# Mutating a minibinder against a mycobacterial LpqB family beta-propeller

Target sequence: PDGRRVGGRSRLVGTVELGLPVRDVALGNDGNTAYVASCGPVVGSVLDVVDTRAATIVSTHKINEITGPLTRMTLSRDGERAYLISDDRVTVLGTRTQDVLGEVRVTKHPSALVESPDGHYLYVADHSGVLSVARLSSGTAPAAPCSGADEDDDATTGWLPELAPWEPVLA

Starting binder sequence: MLFLSRKEELTILKSLMENMNDFEIYKITFSEYEDDDDDDDSSRLIILLQIRPKDNSGKSYLHIFQFSYKN

Structure prediction before any mutation:
């Protein structure tokens, strides 16, 4: 677009007050939007959509489908979905509409979550040493069976921290 | 690793310190984004600092920093 080139430096854009304890924050793919997942004891789970250039909350969505404590959030690689981890499930939310697109039950205490490179599968490891693989409902990917249906001694949670999505990736 | 000039780091830290008596930095999220102008070789760094009360109660704040620079 014919927007502004790099013209002026801006060091502090602003500060956004968040009304609930924040559980996780993610930046969108162009850096213009931040998604803030919060959870309070009465209100439950809330997603705030933050405009990072204006330092304002542009929308706030109560996520009634999340019934346990929210612990983590990550975005899909294309930025179109958010994966919100709570007690025993992952809730899939559309980032543009904030609609709940689906829910993936996982075993107790998810410890890590990674989307496959093609965006069609979600790998969730839990603290019990179980690896769950969920097919995302994009509609275009054929069902891929989970390989290895055994007691998953290879899928201890230790391997998944290498794939933590919040580490910085420089292009 | 994150590259900032000393001046930009100081500005960010000064802004944090003005608001930090009973608060702590809980998490830092950052990413660099390239400008869409190929000939400019410019980048934007977005830094989000999640600030919360030290006793983990009450409201949290998100400080948003943007640094634009030419490579």
């Amino acid at each position: 677009p014919d927007g502004r080139r790099v013209g002026g430096r801006s060091r502090l854009v602003g500060t956004v007050e968040l009304g609930l304890p924040v559980r996780d924050v993610a930046l969108g793919n162009d850096g213009n939007t931040a998604y803030v997942a919060s959870c309070g004891p009465v209100v439950g789970s809330v997603l705030d959509v933050v405009d990072t250039r204006a330092a304002t909350i542009v929308s706030t969505h109560k996520i009634n489908e999340i019934t346990g404590p929210l612990t983590r959030m990550t975005l899909s690689r294309d930025g179109e979905r958010a994966y919100l981890i709570s007690d025993d499930r992952v809730t899939v939310l559309g980032t543009r509409t904030q609609d709940v697109l689906g829910e993936v039950r996982v075993t107790k205490h998810p410890s890590a979550l990674v989307e496959s490179p093609d965006g069609h599968y979600l790998y969730v490891a839990d603290h019990s040493g179980v690896l769950s693989v969920a097919r995302l409902s994009s509609g275009t990917a054929p069902a891929a069976p989970c390989s290895g249906a055994d007691e998953d001694d290879d899928a201890t949670t230790g391997w998944l921290p290498e794939l933590a999505p919040w580490e910085p990736v420089l292009a | 690793m994150l590259f900032l000039s000393r001046k930009e780091e100081l500005t960010i830290l000064k802004s944090l310190m003005e608001n930090m008596n009973d608060f702590e930095i809980y998490k830092i999220t950052f990413s660099e984004y390239e400008d869409d102008d190929d000939d400019d070789d410019s980048s934007r760094l977005i830094i989000l600092l999640q600030i919360r009360p030290k006793d983990n109660s009450g409201k949290s704040y998100l400080h948003i920093f943007q640094f634009s620079y030419k490579n």

The target was an LpqB family beta-propeller protein from Mycobacterium, possibly just one domain of it. The 71-residue binder started with its third strand paired, backbone to backbone, along the target strand running from R9 to E17. Its first two strands covered target V22 through N32, a stretch with hydrophobic V25 and L27, acidic D24 and a polar loop.

All structures and binding effects here are model predictions, not experimental findings. Each mutant was built on the best design so far, called the reference, and compared with it.

## Y to M at position 61, Q to E at 66, F to M at 67

With binder M61, E66 and M67, predicted binding was about the same, so the starting design remained the reference. On the third strand, E66 kept its backbone hydrogen bond to target R11 and added a salt bridge. M61 retained target T15 but lost the tyrosine's contact with E17, while M67 lay against target S10 instead of R9. Gains and losses may have cancelled.

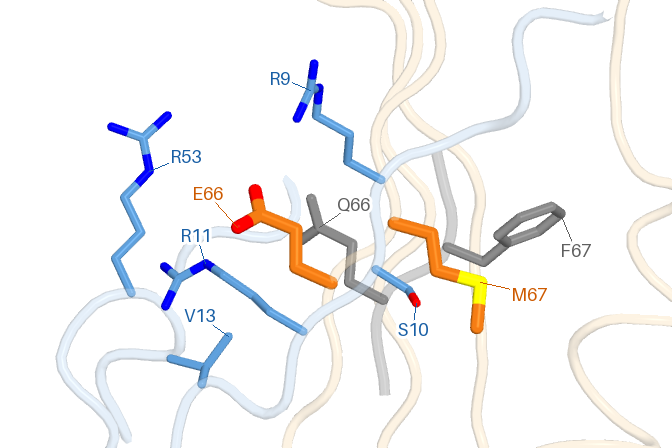
Q to E at 66 and F to M at 67 near target R9, S10 and R11, with old side chains gray, new ones orange and target residues blue. Throughout, dashed lines are the polar contacts of just the one model drawn; the discussion ignores those that don't recur across predictions.

## Q to F at position 50

The calculation neither favored nor disfavored binder F50, and it was not kept. On the second strand, glutamine had touched target V22, whereas the ring also reached L18, V25 and V36. That hydrophobic patch suited phenylalanine chemically, but the pose shifted, and the extra contacts brought no net gain.

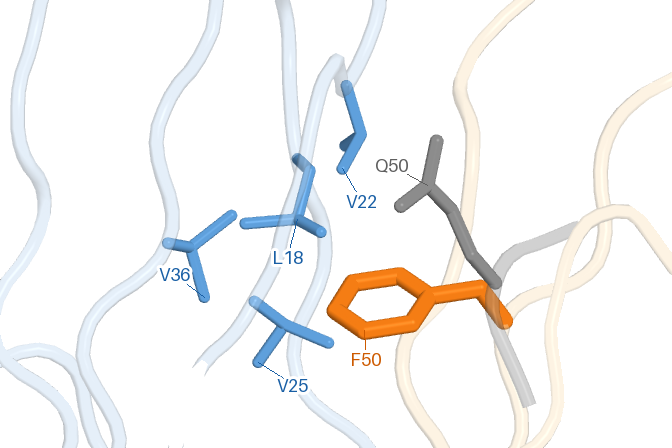
Q to F at 50 with target L18, V22, V25 and V36.

## Y to F at position 33

Binder F33 left predicted binding essentially unchanged and was set aside. Removing the hydroxyl from this first-strand residue cost a hydrogen bond to the target G28 backbone. The ring still covered target N29, D30 and G31 and now met L27, suggesting that the hydroxyl was dispensable.

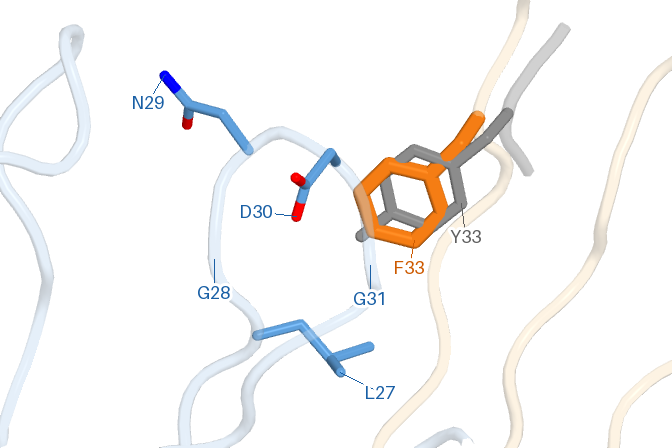
Y to F at 33 beside target L27 through G31.

## S to I at position 15

Binder I15 made no clear difference to predicted binding, and the reference stood. The serine, in the first helix, had only grazed target L12. Isoleucine made no lasting contact, so its larger hydrophobic surface apparently went unused.

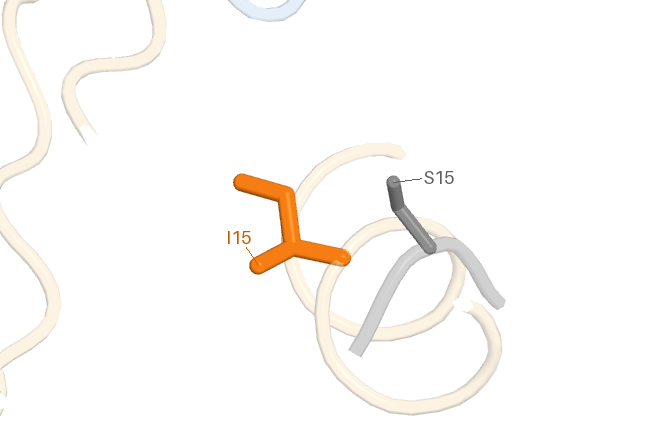
S to I at 15, with the old binder overlaid on the new pose and no target residue near enough to draw.

## E to H at position 32, D to T at 36, R to H at 44

The calculation disfavored binder H32, T36 and H44 together, and they were dropped. The mutant could not be placed reliably, so its contacts were unknown. Only R44 had engaged the target, hydrogen bonding to N32 and the D30 backbone. Histidine may have been too short to replace it, but that mutation was not isolated.

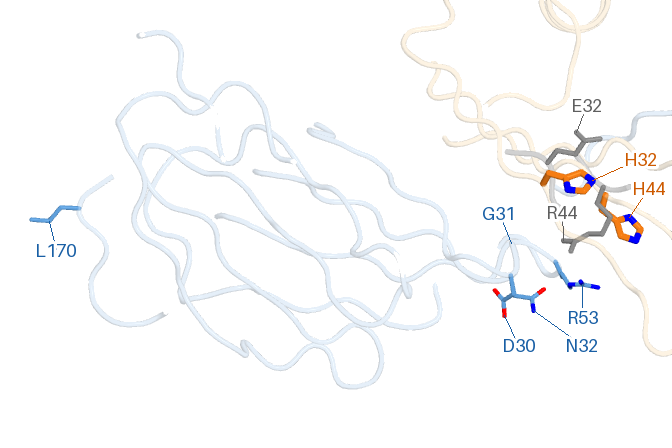
R to H at 44 and E to H at 32, with target D30, G31, N32 and R53.

## Q to M at position 50, K to L at 59, Q to F at 66

Predicted binding was weaker with binder M50, L59 and F66, and none was retained. Again the pose was uncertain. Leucine could not form the salt bridge from binder K59 to target E17, and F66 replaced a polar residue beside target R11. Either might have hurt, as might replacing the glutamine against target V22.

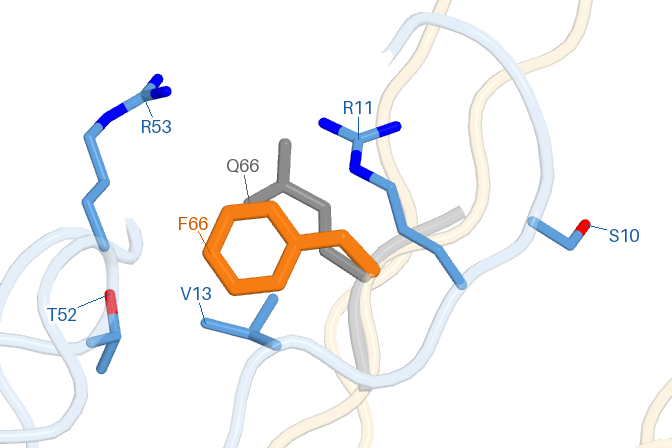
Q to F at 66 near target S10, R11, V13 and R53.

## E to K at position 9

Binder K9 made predicted binding much stronger, and this mutant became the reference. Neither side chain at this first-helix position made a persistent target contact, so direct contacts did not explain the gain. The charge reversal may have acted through the binder's own fold or longer-range electrostatics.

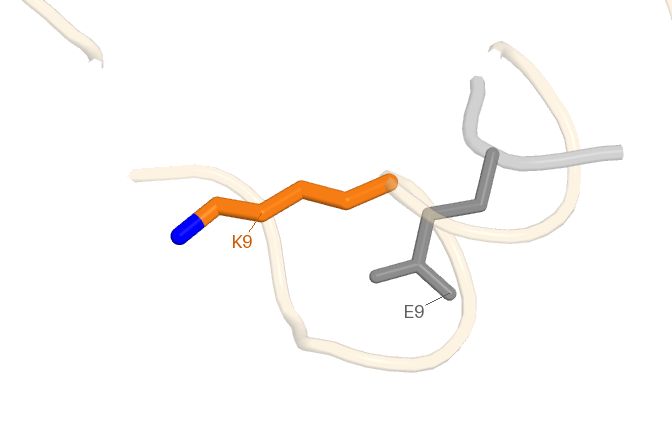
E to K at 9, with the old binder overlaid on the new pose and no target residue near enough to draw.

## N to Q at position 19, S to K at 31, Q to W at 50

Binder Q19, K31 and W50 were strongly disfavored by the calculation and discarded. Position 19 stayed clear of the target, K31 only brushed target L27 and N29, and W50 added target R23 to the V22 contact. Elsewhere, binder S68 and K70 gained backbone bonds to target G8 and V6, while binder F67 lost G8 and R9. That rearrangement may have been costly, but no single mutation could be blamed.

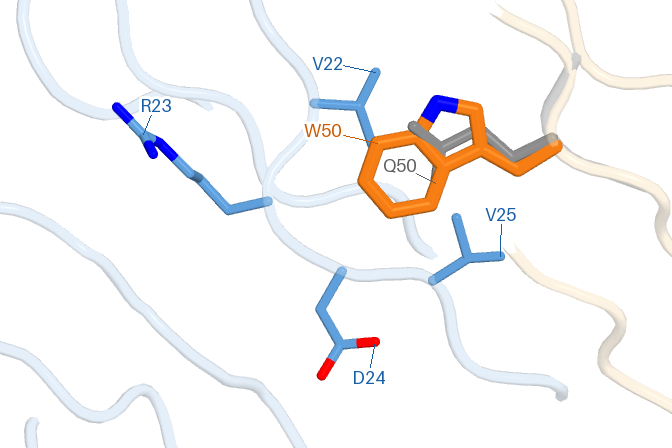
Q to W at 50 beside target V22, R23, D24 and V25.

## Y to K at position 26, F to L at 30, R to K at 44

Predicted binding was stronger with binder K26, L30 and K44, which joined K9 in the new reference. On the first strand, position 26 made no sustained contact before or after, and position 30 still only skimmed target L27. K44 kept the hydrogen bond to target N32 but lost the one to the D30 backbone. The contacts offered no explanation, and the credit belonged to the set.

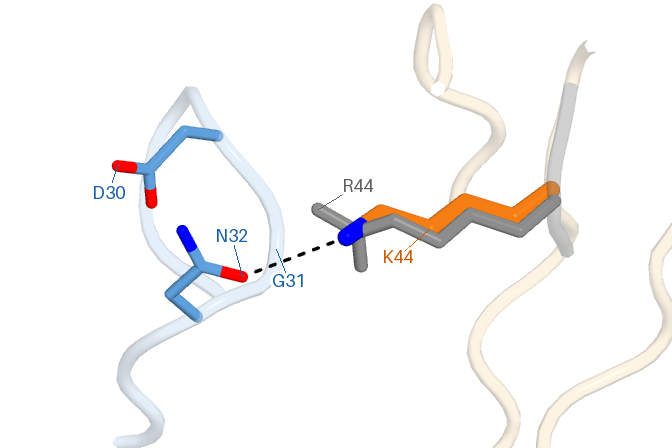
R to K at 44 with target D30, G31 and N32.

## I to K at position 46

The calculation disfavored binder K46, so isoleucine stayed. This second-strand lysine still lay against target L27 and added hydrogen bonds to target T52 and the G31 backbone. However, binder Y33 lost its bond to target G28, and binder K44 its bond to N32. Bringing a charge into this hydrophobic contact probably cost more than the new bonds returned.

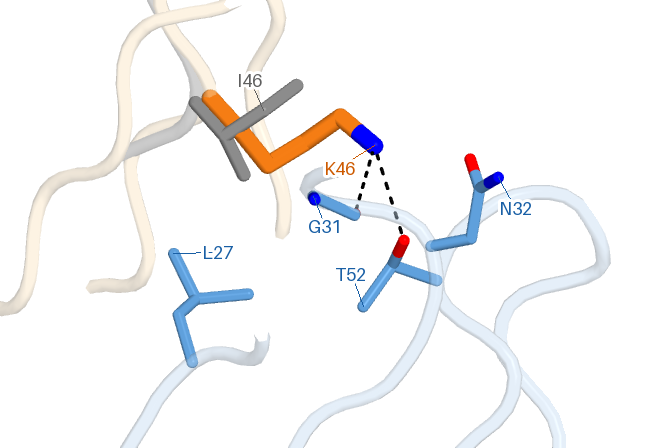
I to K at 46 among target L27, G31, N32 and T52.

## S to P at position 60, Q to D at 66, Y to F at 69

Binder P60, D66 and F69 gave weaker predicted binding and were not carried forward. P60 preserved the loop's backbone bond to target L18 and added packing against L18 and V22. D66 formed a salt bridge with target R11 and touched V13. F69, however, gave up the tyrosine's contact with target R5 and only grazed G7 and G8. That loss may have mattered, as may the stiffer loop.

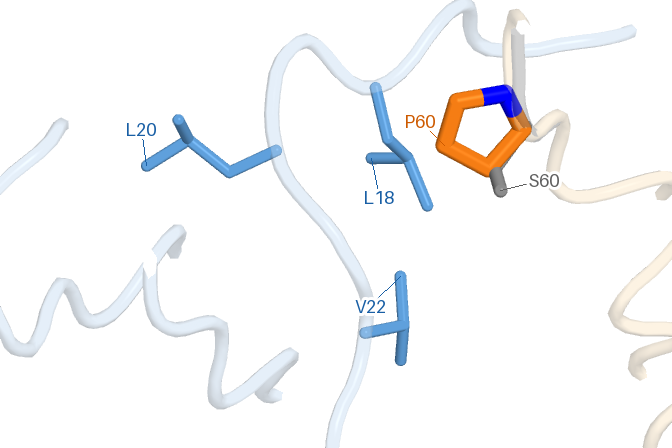
S to P at 60 near target L18, L20 and V22.

## L to F at position 48

Predicted binding was much weaker with binder F48, and leucine was kept. From the second strand, leucine had rested against target L27, while the ring also reached V25, A34 and T52. Meanwhile, binder T29 lost target L27, and binder Y33 and K44 lost their hydrogen bonds to the target loop. The ring was probably too bulky, disturbing its neighbors even as it gained contacts.

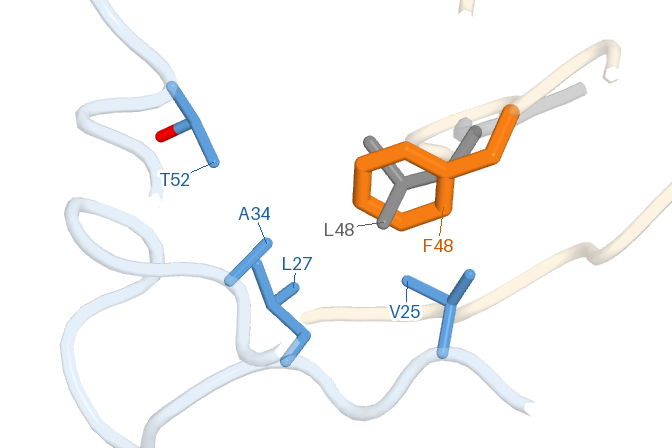
L to F at 48 among target V25, L27, A34 and T52.

## L to N at position 2, Y to L at 33, S to E at 68

The calculation disfavored binder N2, L33 and E68, leaving the reference unchanged. Position 2 remained out of contact, and E68 kept the backbone bond to target R9. L33 held only target D30 of the loop that tyrosine had covered, and binder T29 and K44 lost target L27 and N32, respectively. Since phenylalanine had been tolerated at 33, losing the ring was a plausible, unproven cause.

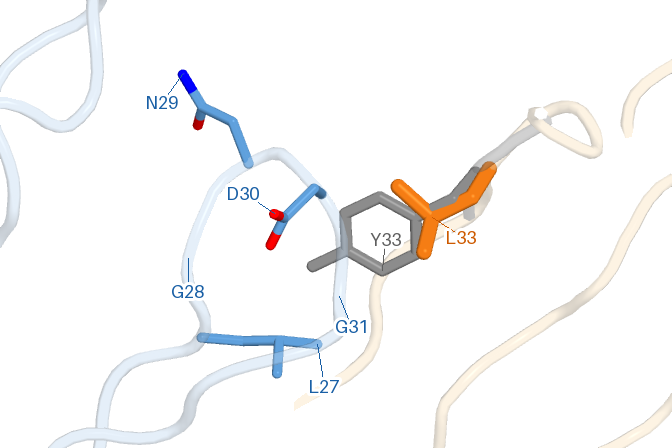
Y to L at 33 beside target L27 through G31.

## L to Y at position 13, S to K at 31, Q to W at 50

With binder Y13, K31 and W50, predicted binding was weaker, and the mutant was dropped. Position 13, in the helix, stayed off the target. K31 now hydrogen bonded to target N29, and W50 spread from target V22 to R23 and V25. These gains did not explain the result. K31 and W50 had now appeared together in two disfavored mutants, so their effects could not be separated.

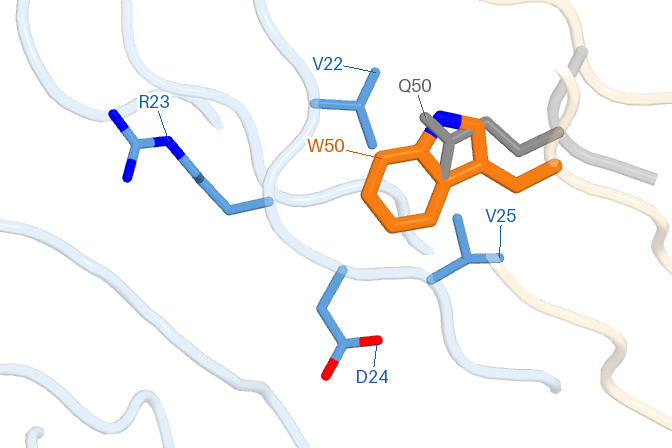
Q to W at 50 with target V22, R23, D24 and V25.

## L to Y at position 13, L to I at 62, S to E at 68

Binder Y13, I62 and E68 left predicted binding far weaker, and the reference held. Y13 only brushed target L170, and backbone bonds persisted from I62 to target V16 and from E68 to target R9. I62 kept target L18 but lost V25, while binder F67 lost target G8 and R9. Isoleucine's branching near the backbone may have limited its reach, though both other mutations had also appeared in disfavored mutants.

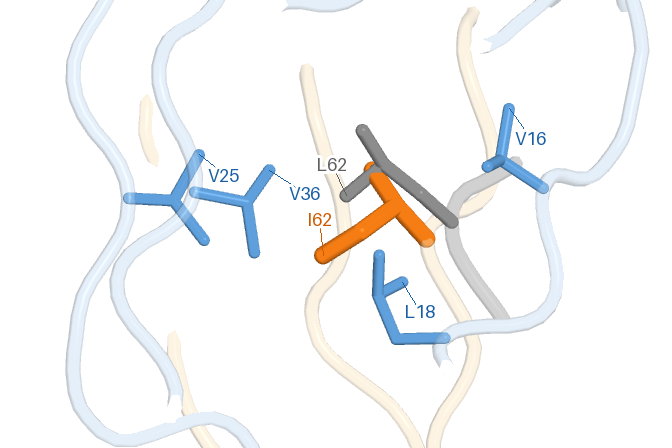
L to I at 62 with target V16, L18, V25 and V36.

## K to N at position 59, F to W at 67, N to D at 71

The calculation strongly disfavored binder N59, W67 and D71, and none was adopted. K59 had only a marginal contact with target E17 in this reference, whereas N59 hydrogen bonded to it and touched G19. Terminal D71 merely grazed target V6. W67 kept target R9 but lost the phenylalanine's contacts with G8 and S10, making a poor fit of the larger ring one possible cause.

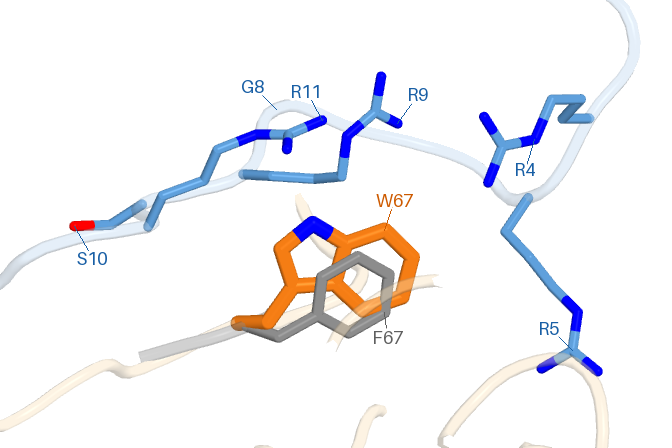
F to W at 67 near target R5, G8, R9, S10 and R11.

## The resulting design and what the predictions favor

The best design carried E to K at position 9, Y to K at 26, F to L at 30 and R to K at 44. Its predicted binding was much stronger than at the start, with a confidently modelled interface.

Final binder sequence: MLFLSRKEKLTILKSLMENMNDFEIKKITLSEYEDDDDDDDSSKLIILLQIRPKDNSGKSYLHIFQFSYKN

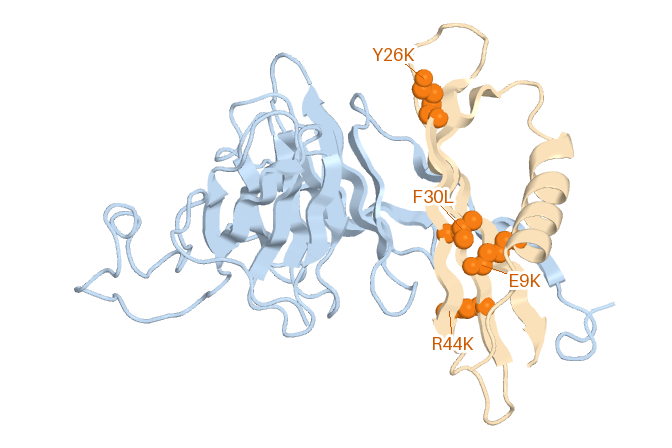
The final complex, with the target pale blue, the binder pale orange and side chains changed from the start as orange spheres.

The predictions favored a binder whose residues 60 to 68 followed the target backbone from L18 to R9. Along that strand, the best design kept binder L62 against target L18 and V25, I64 against V13, T52 and A55, F65 against L12, and F67 over G8 to S10. Salt bridges joined binder K27 to target D24 and binder E8 to target R5, though neither was tested directly.

Against target L27, the calculation preferred moderate-sized aliphatic side chains, binder I46 and L48. Binder position 33 accepted either aromatic ring tried alone over the target loop, and K44 supplied a hydrogen bond to target N32. Lysine at binder position 9 was strongly favored without direct contact.

The clearest things to avoid were lysine at binder position 46 and phenylalanine at 48. Tryptophan at 50 or 67, leucine at 33 and isoleucine at 62 were suspect only as parts of combinations. Added contacts often brought no predicted gain, especially when existing ones were lost nearby.